# Side-chain changes in a minibinder against a PadR-like regulator

The target was a PadR-like family transcriptional regulator from Acidilobus.

Target sequence: MARGRRRGWLRPLVLSLLAKRPMNGMELMEEIYRLTGGLWRPSPGSIYPTLAELSDEGFISRRDDGRYELTERGLQLAQTLYMPLASALDPLVMLDNALTDLEEQLSESPTMLKDKLQRLLEARRRLDAIIEKLKGQAGP

Starting binder sequence: SREDVKILKRILENILDDPEIFPDDSPENIQKKGVLEFLIAFLENILEQNPSEEKLERSIRFSKRQYKKFILQ

Predicted starting complex, target first:
């Protein structure tokens, strides 16, 4: 029972990732690796059976270049089963996660960040520049 | 620590299976359950990798961040 439920998690994630763009099995494994910040990569033994199942069920199809894409049925399923974690590669989500980590580190051990102050100031300067550029270009 | 990861995983499993937390299969609840199932599998795989204490700490932070963002709001 628990193992069947654990396999059920990969289907929504694969569908959600393919909704972003077509990908092959290796690209999917790499996207999940990046999504977890380099903490974890699913094995070929997990990804390829999942792709085979989704293809057999008519939710994805294989393109001539070997990448999978959602069928119309697959797109509808992906919208219902959307895995919000697929948005984790959004640069703003990644920035938010990194800032949260830094805030937690500061609370737990303030001295661990002191030698990184100059890098933090430079990051702030770059962020400020991006914000100012958007203000100068944005409408109301 | 490894024990902290095991405890977190167990907590997430209990939440996933709690009908008071997820009383129906609304689209919102289905999506939240999907996130929980991913985090449970993620933590299980981290424990299997013989990870450093740093990786264990990062895995806990990642999991709590996703829980806070997608489960709690």
């Amino acid at each position: 029972m628990a193992r069947g439920r654990r396999r059920g998690w990969l289907r929504p994630l694969v569908l959600s990732l393919l909704a972003k763009r077509p990908m092959n099995g290796m690209e999917l494994m790499e996207e999940i690796y990046r999504l977890t910040g380099g903490l974890w990569r699913p094995s070929p033994g997990s990804i390829y059976p999942t792709l085979a199942e989704l293809s057999d069920e008519g939710f994805i199809s294989r393109r001539d270049d070997g990448r999978y894409e959602l069928t119309e049925r697959g797109l509808q399923l992906a919208q219902t089963l959307y895995m919000p974690l697929a948005s984790a590669l959004d640069p703003l989500v990644m920035l938010d996660n990194a800032l949260t980590d830094l805030e937690e580190q500061l609370s737990e051990s303030p001295t661990m960040l002191k030698d990184k102050l100059q890098r933090l100031l430079e990051a702030r300067r770059r962020l400020d520049a991006i914000i100012e550029k958007l203000k100068g270009q944005a409408g109301p | 620590s490894r024990e902290d990861v095991k405890i977190l995983k167990r907590i997430l499993e209990n939440i996933l299976d709690d009908p008071e937390i997820f009383p129906d299969d609304s689209p919102e609840n289905i999506q939240k359950k999907g996130v929980l199932e991913f985090l449970i599998a993620f933590l299980e795989n981290i424990l299997e990798q013989n990870p450093s204490e740093e990786k264990l700490e990062r895995s806990i932070r990642f999991s709590k961040r996703q829980y806070k963002k997608f489960i709690l709001q």

All structures and effects on binding described here came from computation rather than experiment.

## 1. F62→G

The mutation F62→G, in binder helix 3, sharply decreased predicted affinity. The phenylalanine had rested against target L35, T36 and L39, and without it the binder could not be placed reliably. Glycine removes that hydrophobic surface and also tends to destabilize helices, so both effects may have contributed. The starting design remained the incumbent.

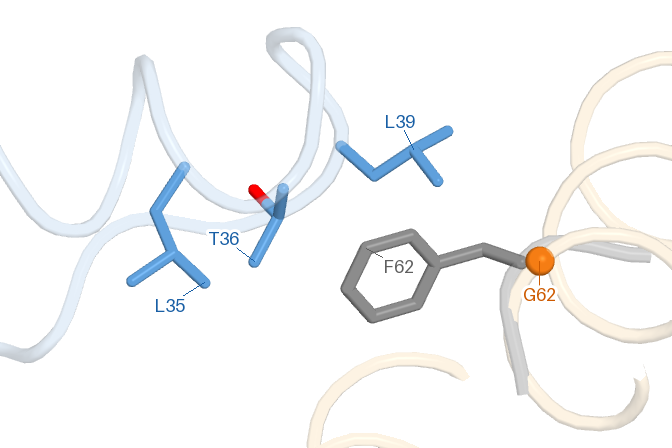
F62→G laid onto the earlier pose, with the old side chain gray, the new residue orange and target L35, T36 and L39 blue. Each close-up shows one of several predicted models, with close polar atoms joined by dashes; some don't hold up in repeat predictions, and the text doesn't count them.

## 2. Q66→E

Q66→E, one turn further along helix 3, was predicted to be very damaging and was dropped. Glutamine had lain against target L85, whereas the variant had no dependable binding mode. Glutamate is nearly the same shape, so the likely cost was placing a negative charge beside a nonpolar side chain.

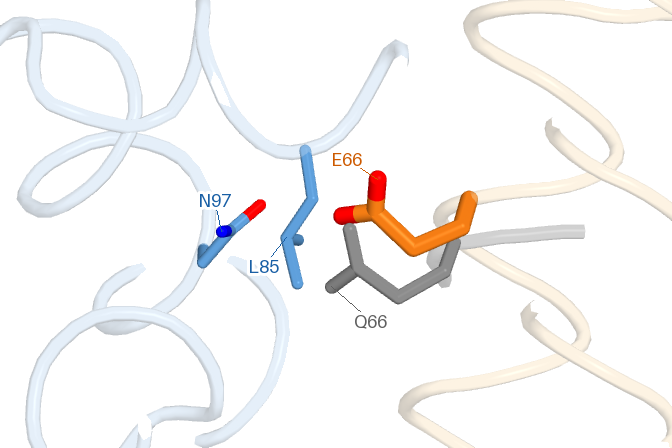
Q66→E with target L85 and N97.

## 3. R65→N

With R65→N in helix 3, predicted binding was greatly reduced, and the incumbent stood. Arginine had formed a salt bridge with target D101. The new complex was too uncertain to interpret, but a short, neutral asparagine cannot supply that charge pair.

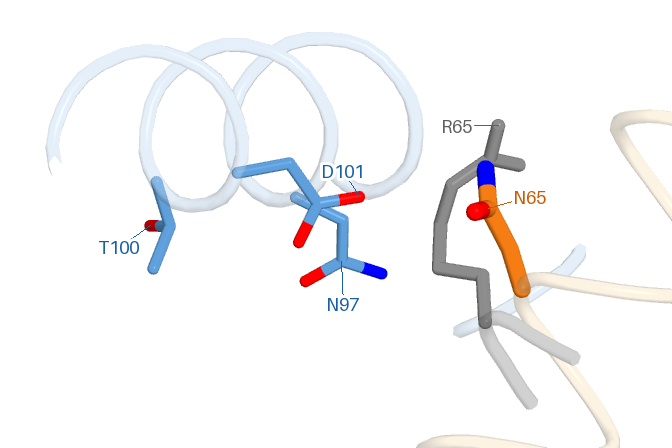
R65→N near target N97, T100 and D101.

## 4. Q31→N

Q31→N, in helix 2, was far inferior by the score and was discarded. Glutamine had leaned on Y82 in a target loop, and no trustworthy arrangement emerged for the variant. Asparagine keeps the amide but is one methylene shorter, suggesting that reach mattered.

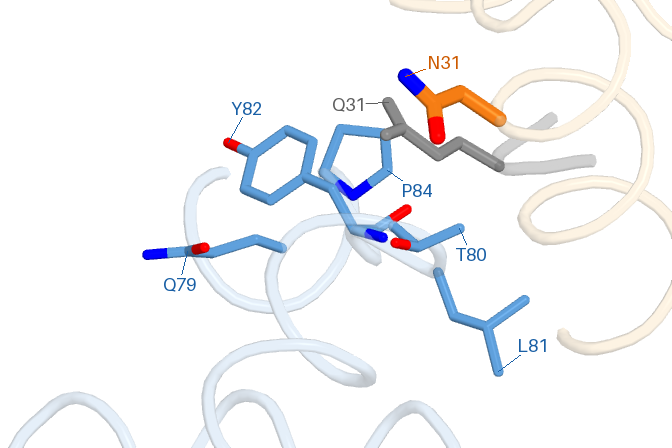
Q31→N beside target Q79, T80, L81, Y82 and P84.

## 5. R65→K

R65→K, in helix 3, was expected to hurt badly, so arginine stayed. Lysine preserved the positive charge that had paired with target D101, yet the binder's placement became uncertain. Charge alone was apparently insufficient: arginine's longer reach and its guanidinium group, which can form paired hydrogen bonds with a carboxylate, may have been needed.

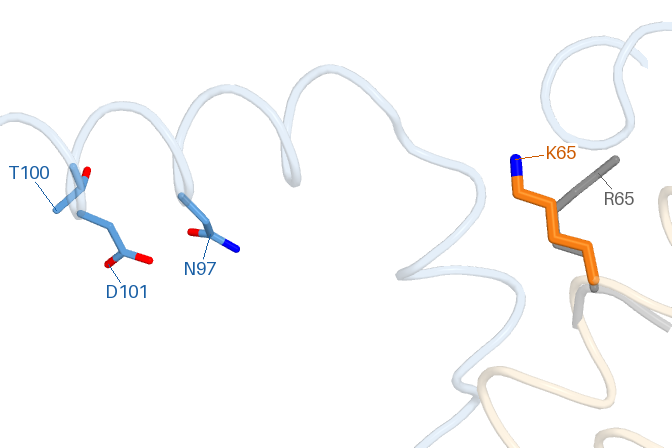
R65→K near target N97, T100 and D101.

## 6. F38→S

After F38→S in helix 2, predicted affinity decreased steeply, and the mutation was rejected. The ring had nestled among target W9, L13, L35, W40, M83 and L85. No convincing complex was obtained with serine, which was probably too small and polar to fill this hydrophobic patch.

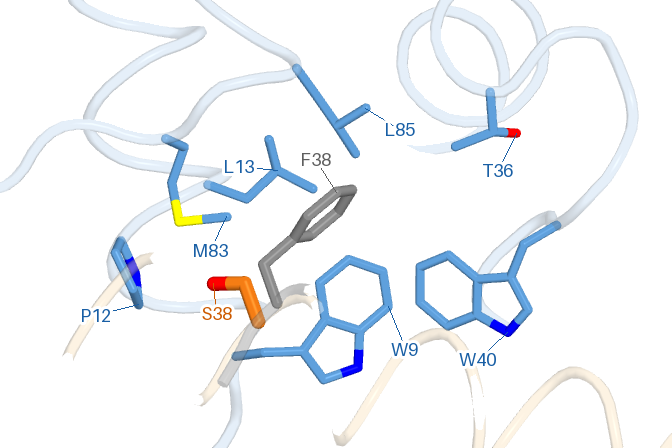
F38→S among target W9, L13, W40, M83 and L85.

## 7. K69→R

K69→R, in helix 3, improved predicted binding and gave a new incumbent. Lysine had only grazed target V93, while arginine brushed both V93 and N97. Its broader polar tip may have suited the asparagine, although such faint contacts did not fully explain the gain.

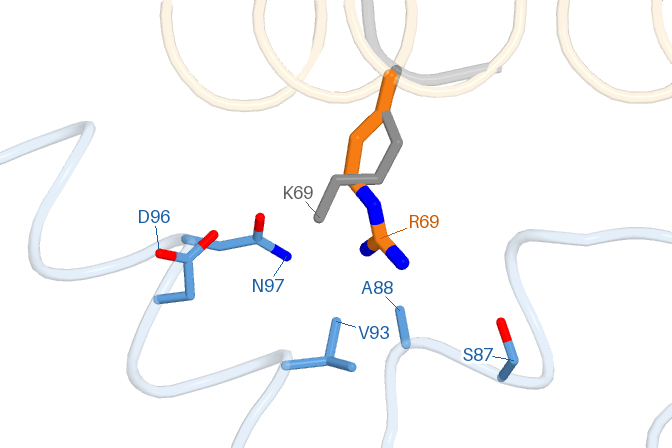
K69→R with target V93, D96 and N97.

## 8. K9→L

K9→L, in binder helix 1, was far inferior to the incumbent by the score and was set aside. The lysine had made no persistent contact with the target, and the variant could not be positioned with confidence. The contacts therefore offered no explanation.

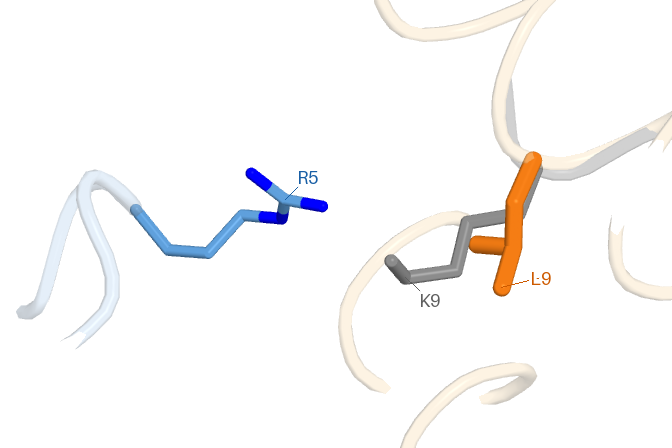
K9→L laid onto the earlier pose, with target R5.

## 9. S59→N

S59→N, in helix 3, was predicted to be highly damaging, so serine was retained. It had only skimmed target L39, and the variant's binding mode was unresolved. Since binder F42, I46, K55, R58 and F62 also gathered around that leucine, there may have been little room for a larger residue.

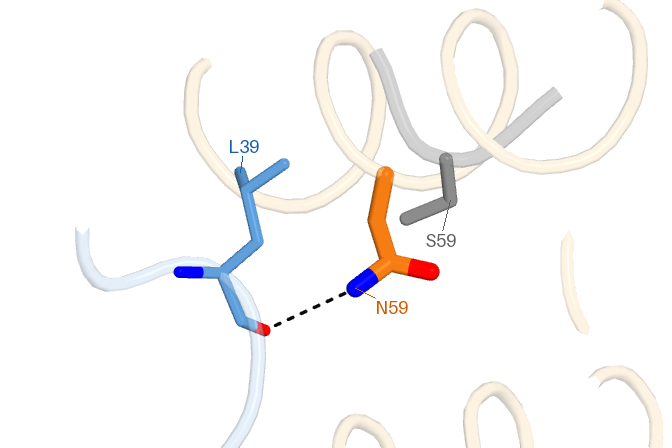
S59→N beside target L39.

## 10. V35→I

V35→I, in helix 2, strongly reduced predicted binding and was not kept. Both side chains sat against target M83, P84 and L85, but binder I30 lost its contact with target L81. The extra carbon may have disturbed a close fit, though the contacts alone did not account for so large a penalty.

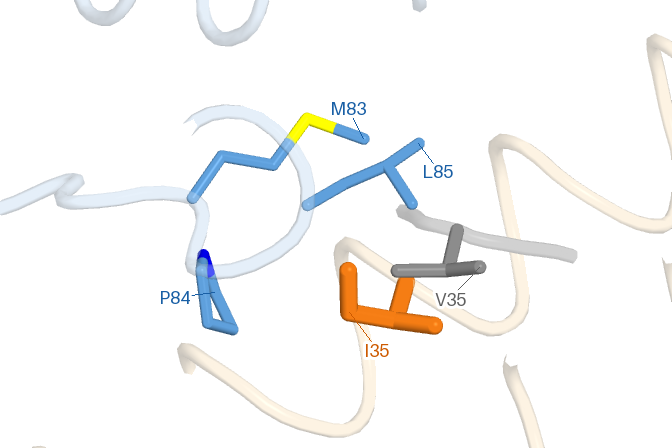
V35→I with target M83, P84 and L85.

## 11. E13→Q

E13→Q, in helix 1, was predicted to be tolerated, with essentially no change. Neither residue engaged the target consistently, which probably explained why removing the charge mattered so little. The incumbent kept its glutamate.

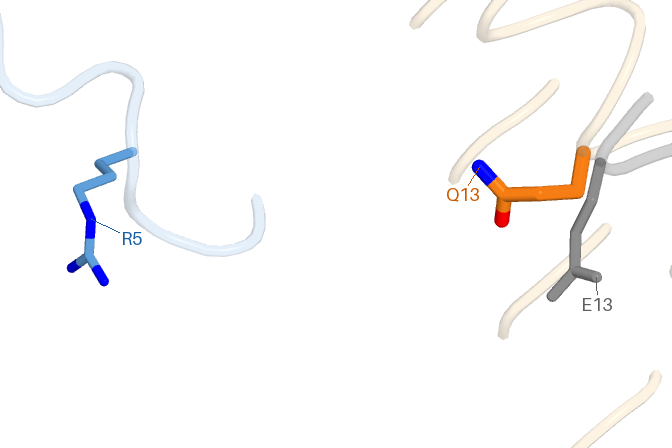
E13→Q with target R5.

## 12. F70→Y

With F70→Y in helix 3, predicted affinity increased, and tyrosine joined R69 in the incumbent. Both rings lay against target P84 and L85. The hydroxyl may have suited a partly exposed edge, but no new contact established a cause. The contact between binder I30 and target L81 disappeared here too, so its loss alone was unlikely to explain step 10.

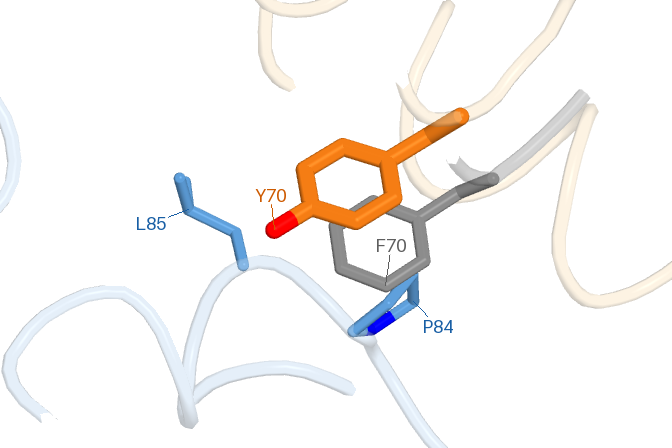
F70→Y beside target P84 and L85.

## 13. F38→L

F38→L, in helix 2, was expected to hurt severely and was rejected. In the incumbent, phenylalanine met target W9, L13, T36, W40 and L85; with leucine, no reliable complex was modelled. Together with the serine result, this suggested that the site needed the size and flat face of an aromatic ring as well as hydrophobicity.

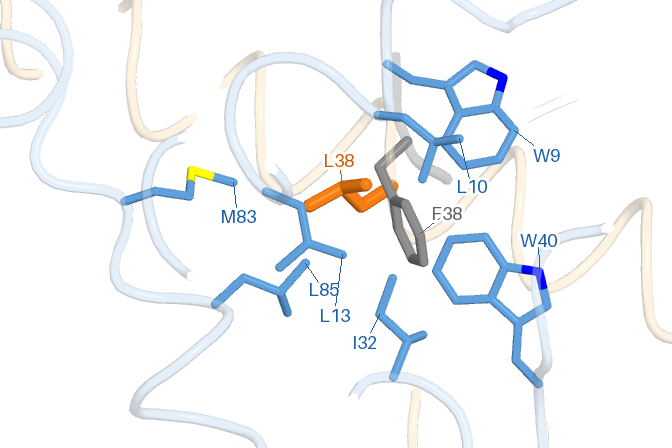
F38→L among target W9, L13, W40, M83 and L85.

## 14. Q31→V

Q31→V, in helix 2, greatly decreased predicted affinity, leaving the incumbent in place. Valine contacted target P84, whereas glutamine had reached Y82. Both valine and asparagine are shorter than glutamine, supporting the inference that this position needed length to engage the tyrosine.

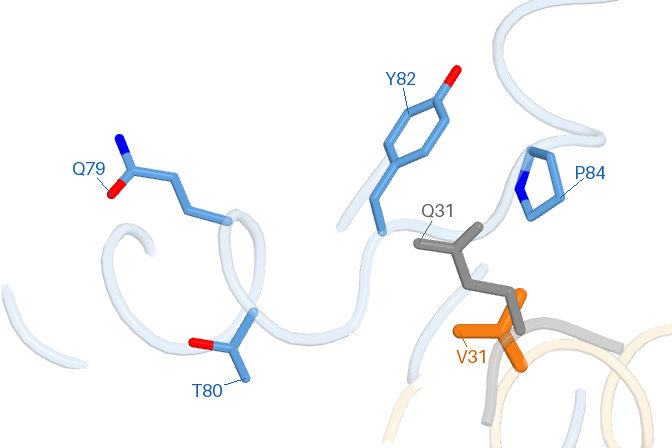
Q31→V near target Q79, T80, Y82 and P84.

## 15. K68→R

K68→R, in helix 3, left predicted binding about unchanged and was not carried forward. Lysine had formed a salt bridge with target E104, while arginine found no lasting partner. That bridge apparently contributed little, as is common for charge pairs exposed to water.

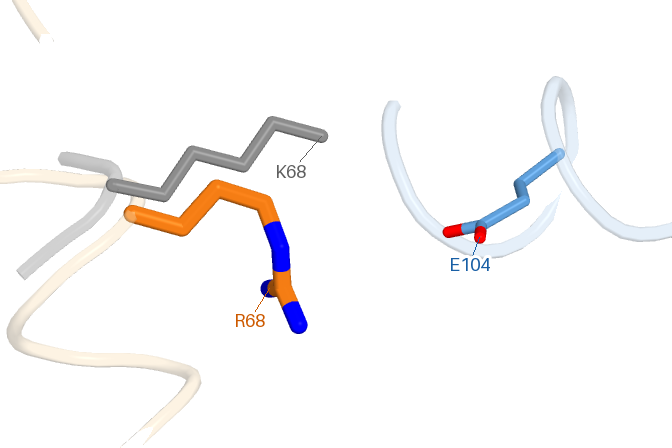
K68→R with target E104.

## 16. R65→M

R65→M, in helix 3, was much inferior by the score and was dropped. Methionine is long but uncharged, so it could not replace the salt bridge to target D101, and the bound arrangement was left in doubt. Asparagine, lysine and methionine together pointed to a need for arginine's combination of reach, charge and hydrogen bonding.

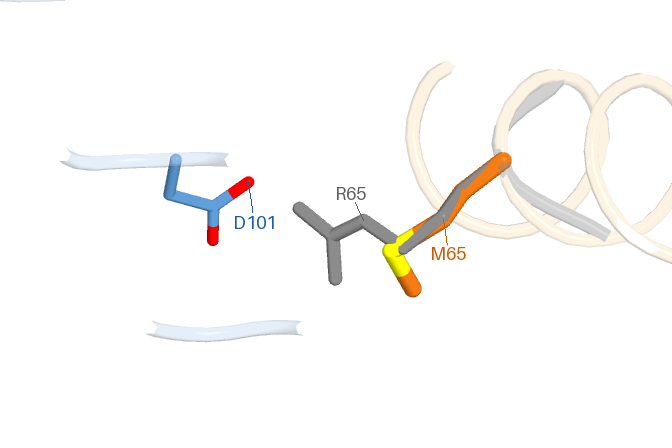
R65→M laid onto the earlier pose, with target D101.

## 17. E44→V

E44→V, in helix 2, was predicted to be advantageous and entered the incumbent. Glutamate had made only glancing contact with target A2, R3 and G4, whereas valine settled against G4 and R5. Binder L16 and E37 gained contacts with target R6, and binder N45 gained a hydrogen bond to target R5, while binder R69 lost a salt bridge to target D96. A compact nonpolar side chain may have let the target's N-terminal loop lie closer to the binder.

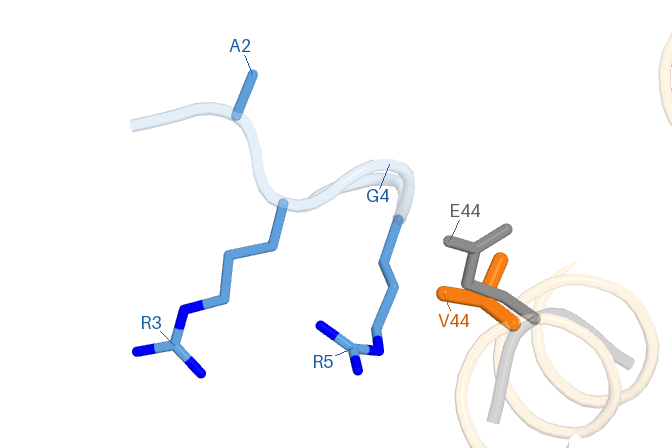
E44→V beside target A2, R3, G4 and R5.

## What the predictions favored

The best design carried E44→V/K69→R/F70→Y. It was far superior to the start by the score, and its interface was modelled with confidence.

Final binder sequence: SREDVKILKRILENILDDPEIFPDDSPENIQKKGVLEFLIAFLVNILEQNPSEEKLERSIRFSKRQYKRYILQ

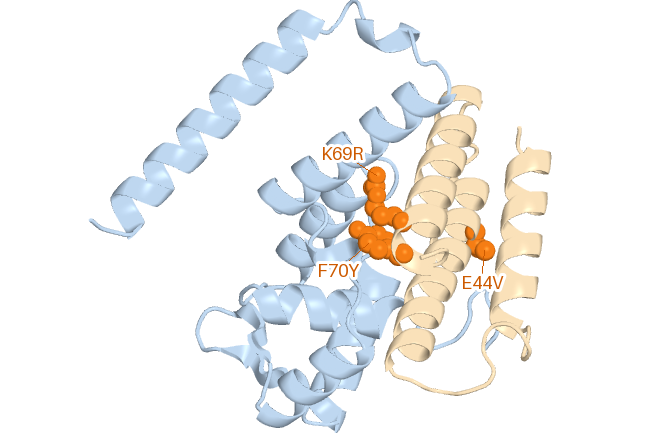
The final complex, with the target pale blue, the binder pale orange and side chains that differ from the start as orange spheres.

The predictions favored an aromatic core on binder helices 2 and 3, with F38 against target W9, L13, W40 and L85, and F62 against target T36, L39 and L85. Binder F42 adjoined this core but was never varied. Along target Y82 to P84, they favored a long glutamine at binder position 31, a compact valine at 35 and a tyrosine at 70.

Around the core, the preferred binder residues were arginines at 65 and 69, both paired with target D101 in the final model, where R69 also hydrogen-bonded to target N97. Valine at 44 suited the target's N-terminal loop, and a small serine was preferred at 59.

The binder changes to avoid, according to the predictions, were removing the rings at 38 or 62, shortening Q31, enlarging V35 or S59, replacing R65, and putting a negative charge at 66. Leucine at binder position 9 was also disfavored, for reasons the contacts did not reveal.